Side-chain swaps in a nanobody against a MoaD/ThiS family protein

Our target was a MoaD/ThiS family protein from a Spirochaetota bacterium: MFKKKEIEIKVKLYSGLHKDASIDRYNPDEGYILKIPKGSRVRYVVKQLGLPDIYSLAYFCNGQRIGIFTKLREGDELSCFRPSGGG

We started from this nanobody: QVQLQESGGGLVQAGGSLRLSCAASGNLFGVYRMGWYRQAPGKERELVAGIFSGGVEIYADSVKGRFTISRDNAKNTVYLQMNSLKPEDTAVYYCAVRKRDPEDPSKYEQYWGQGTQVTVSS

Residues are numbered sequentially along each chain, not by an antibody scheme. The structures were all computed, and every verdict on binding came from a prediction about the interface rather than a measurement.

At the centre of the site lay a target strand, Y32 to I36. The binder's E57 and Y59 paired with it backbone to backbone, while its L47, I58 and A60 rested against the target's Y32. To one side, the binder's F52 and V56 reached a target helix carrying Y44, Q48 and L49. To the other, its R33 and R98 met the target's stretch from A21 to R25.

1. The first step was G54N, in CDR2, and computed binding went down sharply. The glycine had only grazed the target's Y44 and Q48, and asparagine hydrogen-bonded to both. But the binder's F52 lost the target's L49, and its V56 lost L34. Accommodating the amide may have cost more in nonpolar contact than the new bonds repaid.

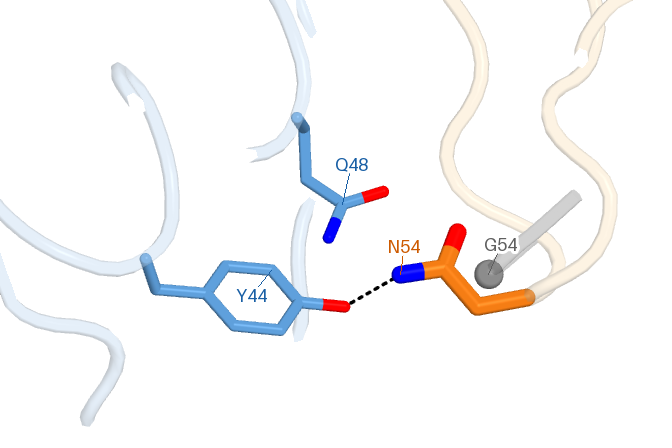
G54N beside the target's Y44 and Q48, with the old side chain gray, the new one orange and target residues blue, as in all the close-ups. Only one of the repeated predictions is pictured each time, with dashes for its possible hydrogen bonds; the text counts only contacts that most of the models share.

2. With E57T, also in CDR2, the predicted effect was negative. Threonine kept the backbone bond to the target's K35 and removed a like-charge encounter with its E6, but no longer lay against K35. That contact with the lysine was probably worth more than relief from the repulsion.

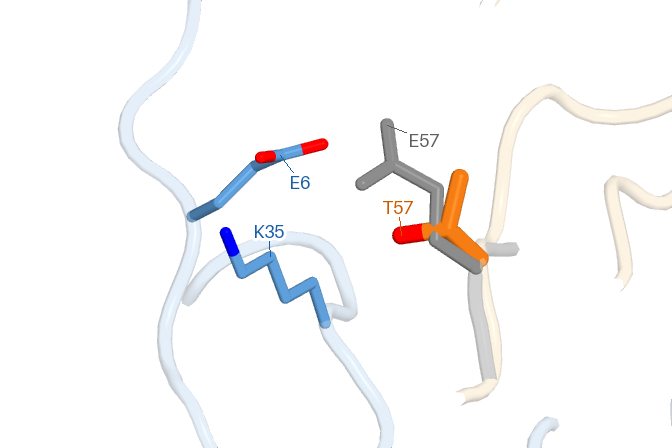
E57T with the target's E6 and K35.

3. Next came G54S, and the modelled interface improved. Serine hydrogen-bonded to the target's Q48. The binder's V56 again lost L34 on the target, but its R45 gained a salt bridge with D24 and its R98 a bond to the D20 backbone. A small hydroxyl group seemed to fit where the larger amide had not. This became the best design so far.

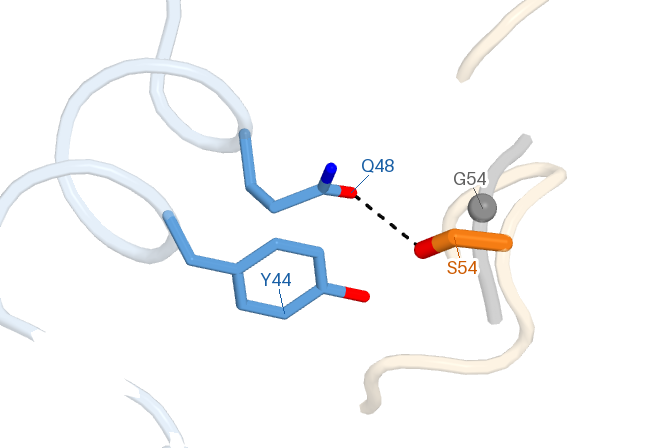
G54S next to the target's Y44 and Q48.

4. F52S, in CDR2, sent computed binding down. The phenyl ring had covered the target's Q48 and L49, whereas serine offered just a hydrogen bond to Q48. New bonds from the binder's Y37 and S54 did not make up the difference, suggesting that this patch preferred a broad nonpolar surface.

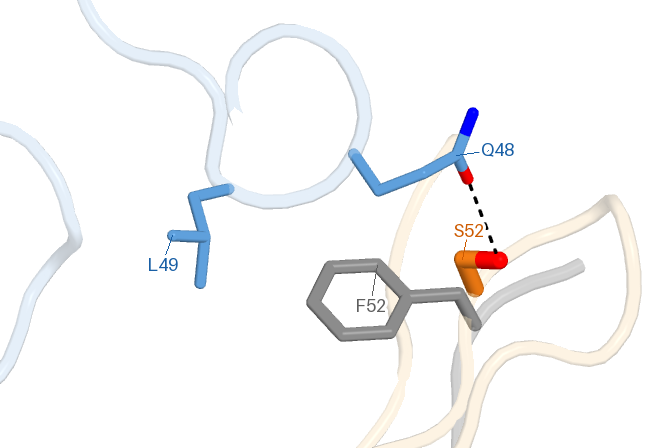
F52S against the target's Q48 and L49.

5. In CDR1, R33T made the modelled interface deteriorate. Arginine had donated a hydrogen bond to the backbone of the target's A21, and the much shorter threonine found no lasting partner. The binder's R45 also lost its salt bridge, and its L47 and A60 lost contacts with the target's Y32, so the arginine may have steadied a wider area.

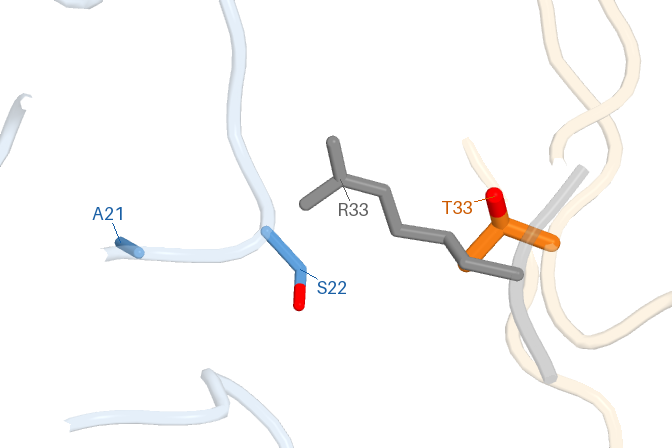
R33T with the target's A21 and S22.

6. For Q110R, in CDR3, the predicted effect was positive. Glutamine had hardly reached the target's S22. Arginine settled against it and formed a salt bridge with the target's D24, plausibly helped by both its length and its charge. We carried it forward alongside the binder's S54.

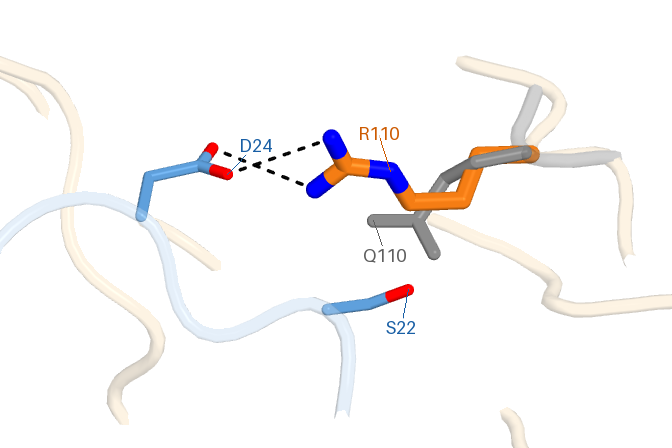
Q110R near the target's S22 and D24.

7. After F52H, computed binding fell steeply. The nanobody sat differently, and in place of phenylalanine's contact with the target's Q48, histidine touched D20 and bonded to the K19 backbone. The smaller, more polar ring apparently could not hold the original position.

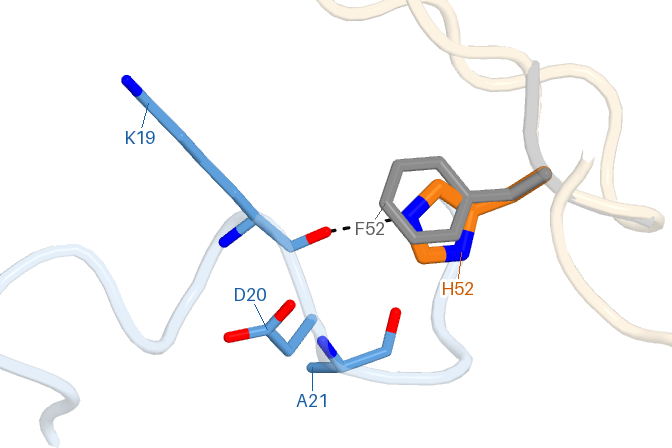
F52H with the target's K19, D20 and A21, the old binder laid onto the new pose.

8. With S54I, the modelled interface deteriorated badly. Serine's bond to the target's Q48 could not be made by isoleucine, and the variant had no reliable placement from which to read new contacts. Together with the asparagine result, this suggested little room for bulk here.

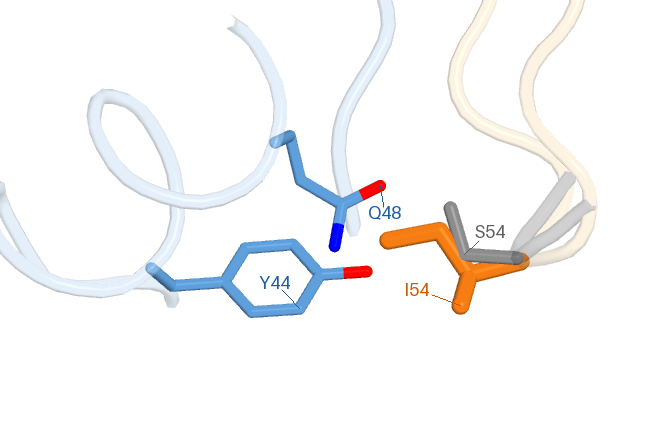
S54I laid onto the earlier design's pose, beside the target's Y44 and Q48.

9. V56Q, in CDR2, had a strongly negative predicted effect. Valine had nestled among the target's I36, Y44 and Q48. With glutamine, the complex could not be modelled with confidence, perhaps because a longer, polar side chain did not suit that partly nonpolar nook.

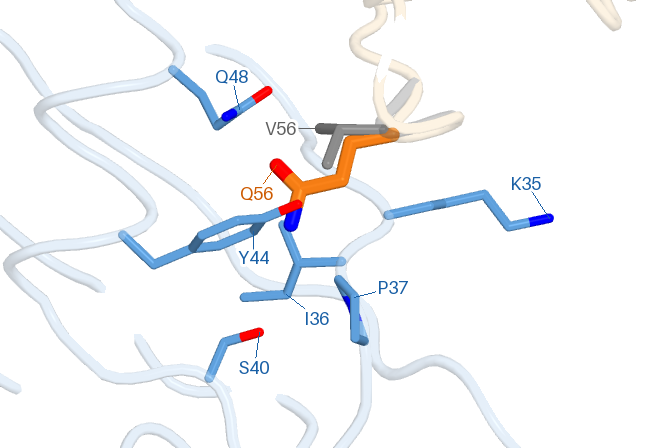
V56Q laid onto the earlier design's pose, among the target's K35, I36, P37, S40, Y44 and Q48.

10. R33T returned, now in the design carrying R110, and computed binding dropped a long way. Threonine replaced neither of arginine's bonds to the target's A21 and S22 backbone. The binder's R98 picked up a bond to the S22 backbone, but its E46 lost a salt bridge with the target's R25 and its L47 the bond to Y32.

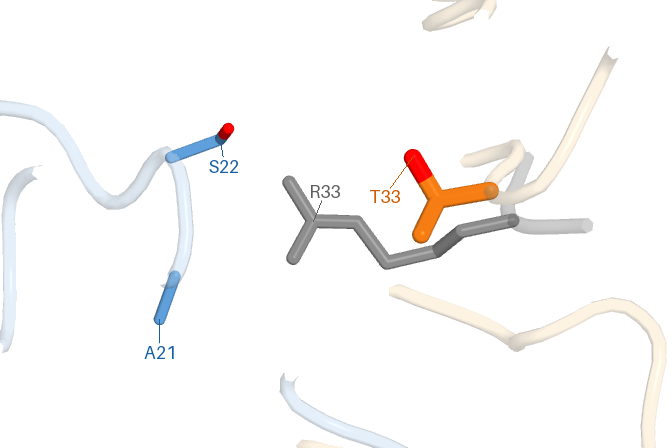
R33T in the later design, with the target's A21 and S22.

11. The predicted effect of R33Y was also strongly negative. Tyrosine merely brushed the target's S22, the backbone bonds vanished, and the binder's E46 and L47 suffered the same losses. Size alone was evidently insufficient; the target's loop seemed to need arginine's flexible reach and hydrogen-bond donors.

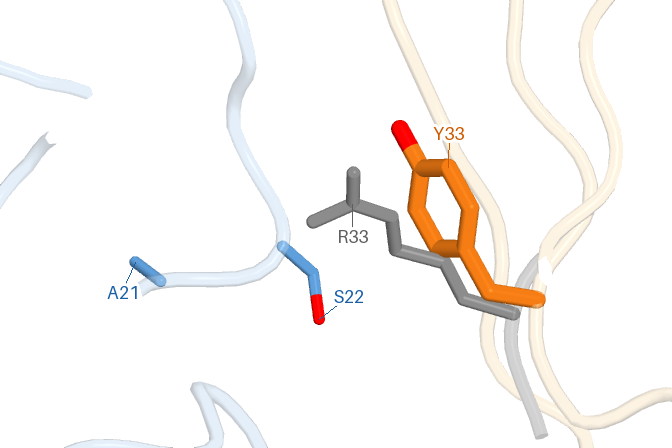
R33Y beside the target's A21 and S22.

12. This step combined Y59V in CDR2 with R110S in CDR3, and the modelled interface deteriorated. Valine preserved the backbone bond to the target's I33, while serine gave up arginine's contacts with S22 and D24. That loss was the more visible explanation, but neither swap was tested alone.

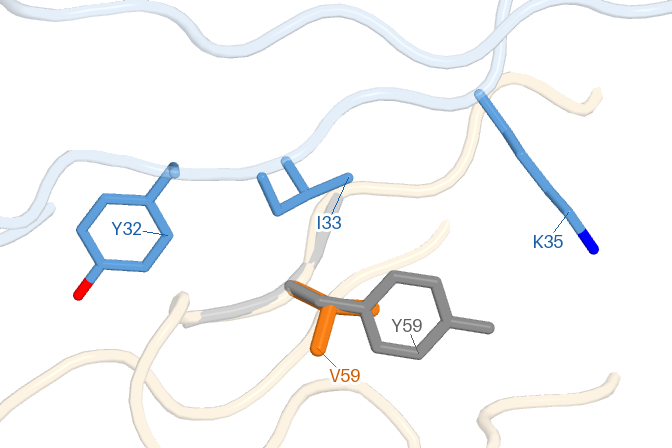
Y59V along the target's Y32, I33 and K35.

13. Another pair, Y32D in the binder's CDR1 and V56A in its CDR2, sent computed binding up. The binder's position 32 only skimmed the target's Q48 before and after, and alanine touched I36 and Y44 more lightly than valine had. Yet the binder's F52 regained the target's L49, its S54 bonded to Y44, and its R98 bonded to the Q48 backbone. Smaller side chains may have let these neighbours settle against the helix, though the credit could not be divided. Both swaps joined the best design so far.

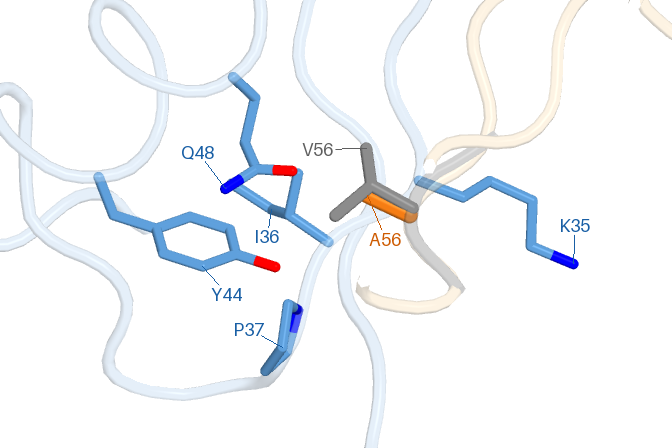
V56A with the target's K35, I36, P37, Y44 and Q48.

14. R110H left computed binding about level. Histidine lost the salt bridge to the target's D24, but stayed against S22 and added a hydrogen bond to it. The salt bridge therefore looked replaceable, provided S22 was well engaged. We kept arginine.

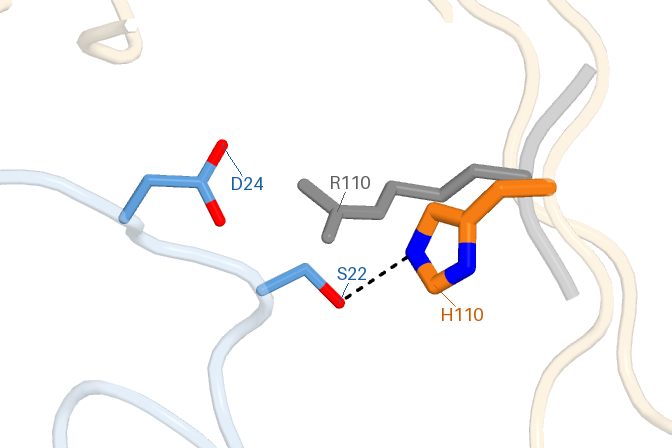
R110H near the target's S22 and D24.

15. For the reversion S54G, the predicted effect was neutral. Serine had bonded to the target's Y44 and Q48, and glycine still reached Y44 through its backbone. Serine's earlier advantage thus seemed to depend on its surroundings, with smallness the more consistent requirement. Serine stayed.

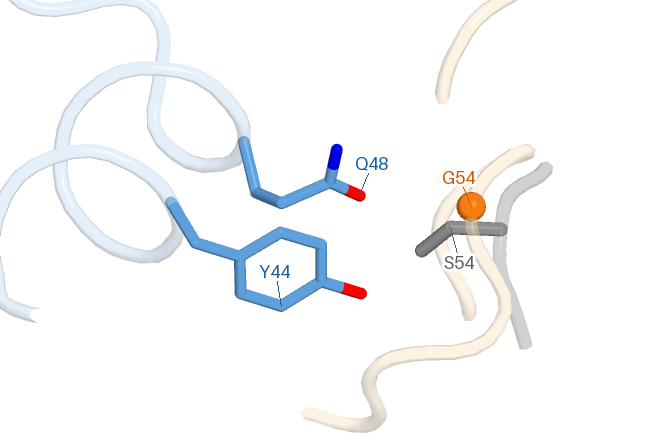
S54G next to the target's Y44 and Q48.

16. With I58G, in CDR2, computed binding went down. Isoleucine had pressed against the target's Y32 and L34, while glycine made only a backbone bond to Y32. The binder's L47, E57 and A60 lost contacts with the same strand, suggesting that the hydrophobic side chain had anchored its neighbours too.

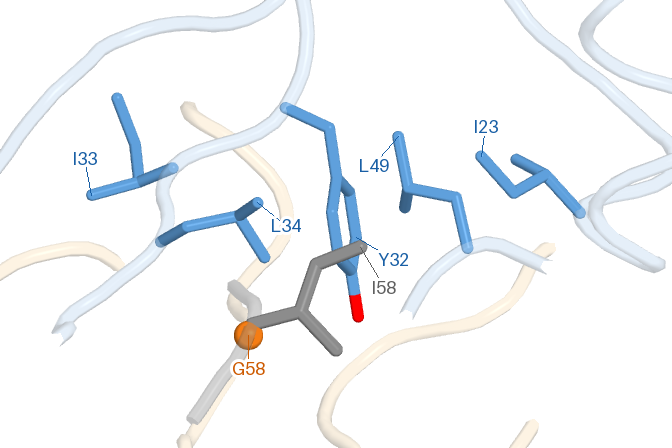
I58G among the target's I23, Y32, I33, L34 and L49.

17. F52Y in CDR2, together with Y108L in CDR3, left the modelled interface about as good as before. The new tyrosine kept the contact with the target's Q48 but not L49, and leucine met the target's G50 more faintly than the old ring had. The pair was tolerated, perhaps because position 52 retained a six-membered aromatic ring, but was not carried forward.

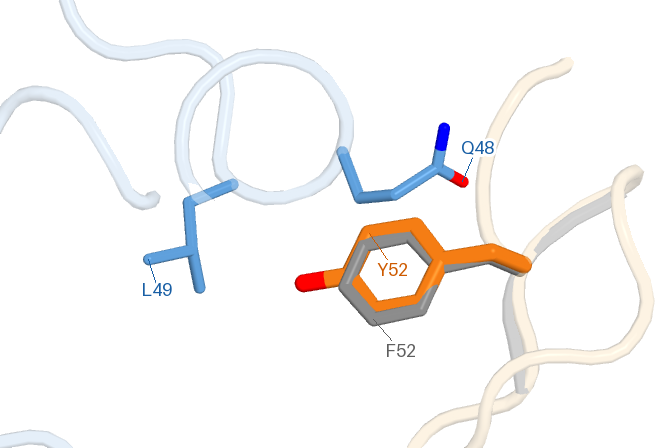
F52Y against the target's Q48 and L49.

The best design overall came from step 13 and carried Y32D, G54S, V56A and Q110R. Its interface was modelled with confidence, and its computed binding was far above that of the start.

Its sequence was: QVQLQESGGGLVQAGGSLRLSCAASGNLFGVDRMGWYRQAPGKERELVAGIFSSGAEIYADSVKGRFTISRDNAKNTVYLQMNSLKPEDTAVYYCAVRKRDPEDPSKYERYWGQGTQVTVSS

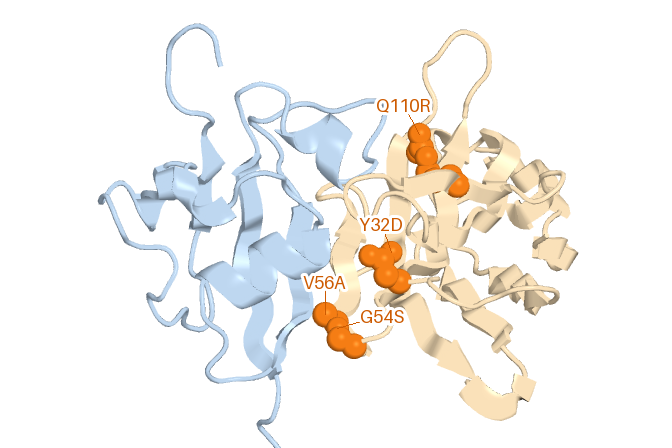
The whole final complex, with the target pale blue, the binder pale orange and the side chains that differ from the start as orange spheres.

So what did this target want? Along its central strand, the predictions favored backbone pairing through binder positions 57 and 59, a hydrophobic I58 against the target's Y32 and L34, and a long side chain such as E57 against the target's K35. At the helix, they favored a phenyl-type ring at binder position 52, serine or glycine at 54, and a small nonpolar residue at 56, where alanine was tested only alongside the binder's D32.

At the target's A21 to R25 stretch, they favored arginine at binder position 33 to bond with the backbone, and arginine or histidine at 110 to engage the target's S22. The binder's framework residues R45, E46 and D61 added salt bridges to the target's D24, R25 and K10, though they were never varied.

The predictions argued against replacing the binder's R33, stripping the side chain from 58, shortening 57 to threonine, putting serine or histidine at 52, or crowding 54 and 56 with larger residues. Above all, they did not favor buying a new hydrogen bond at the cost of well-fitted nonpolar contact.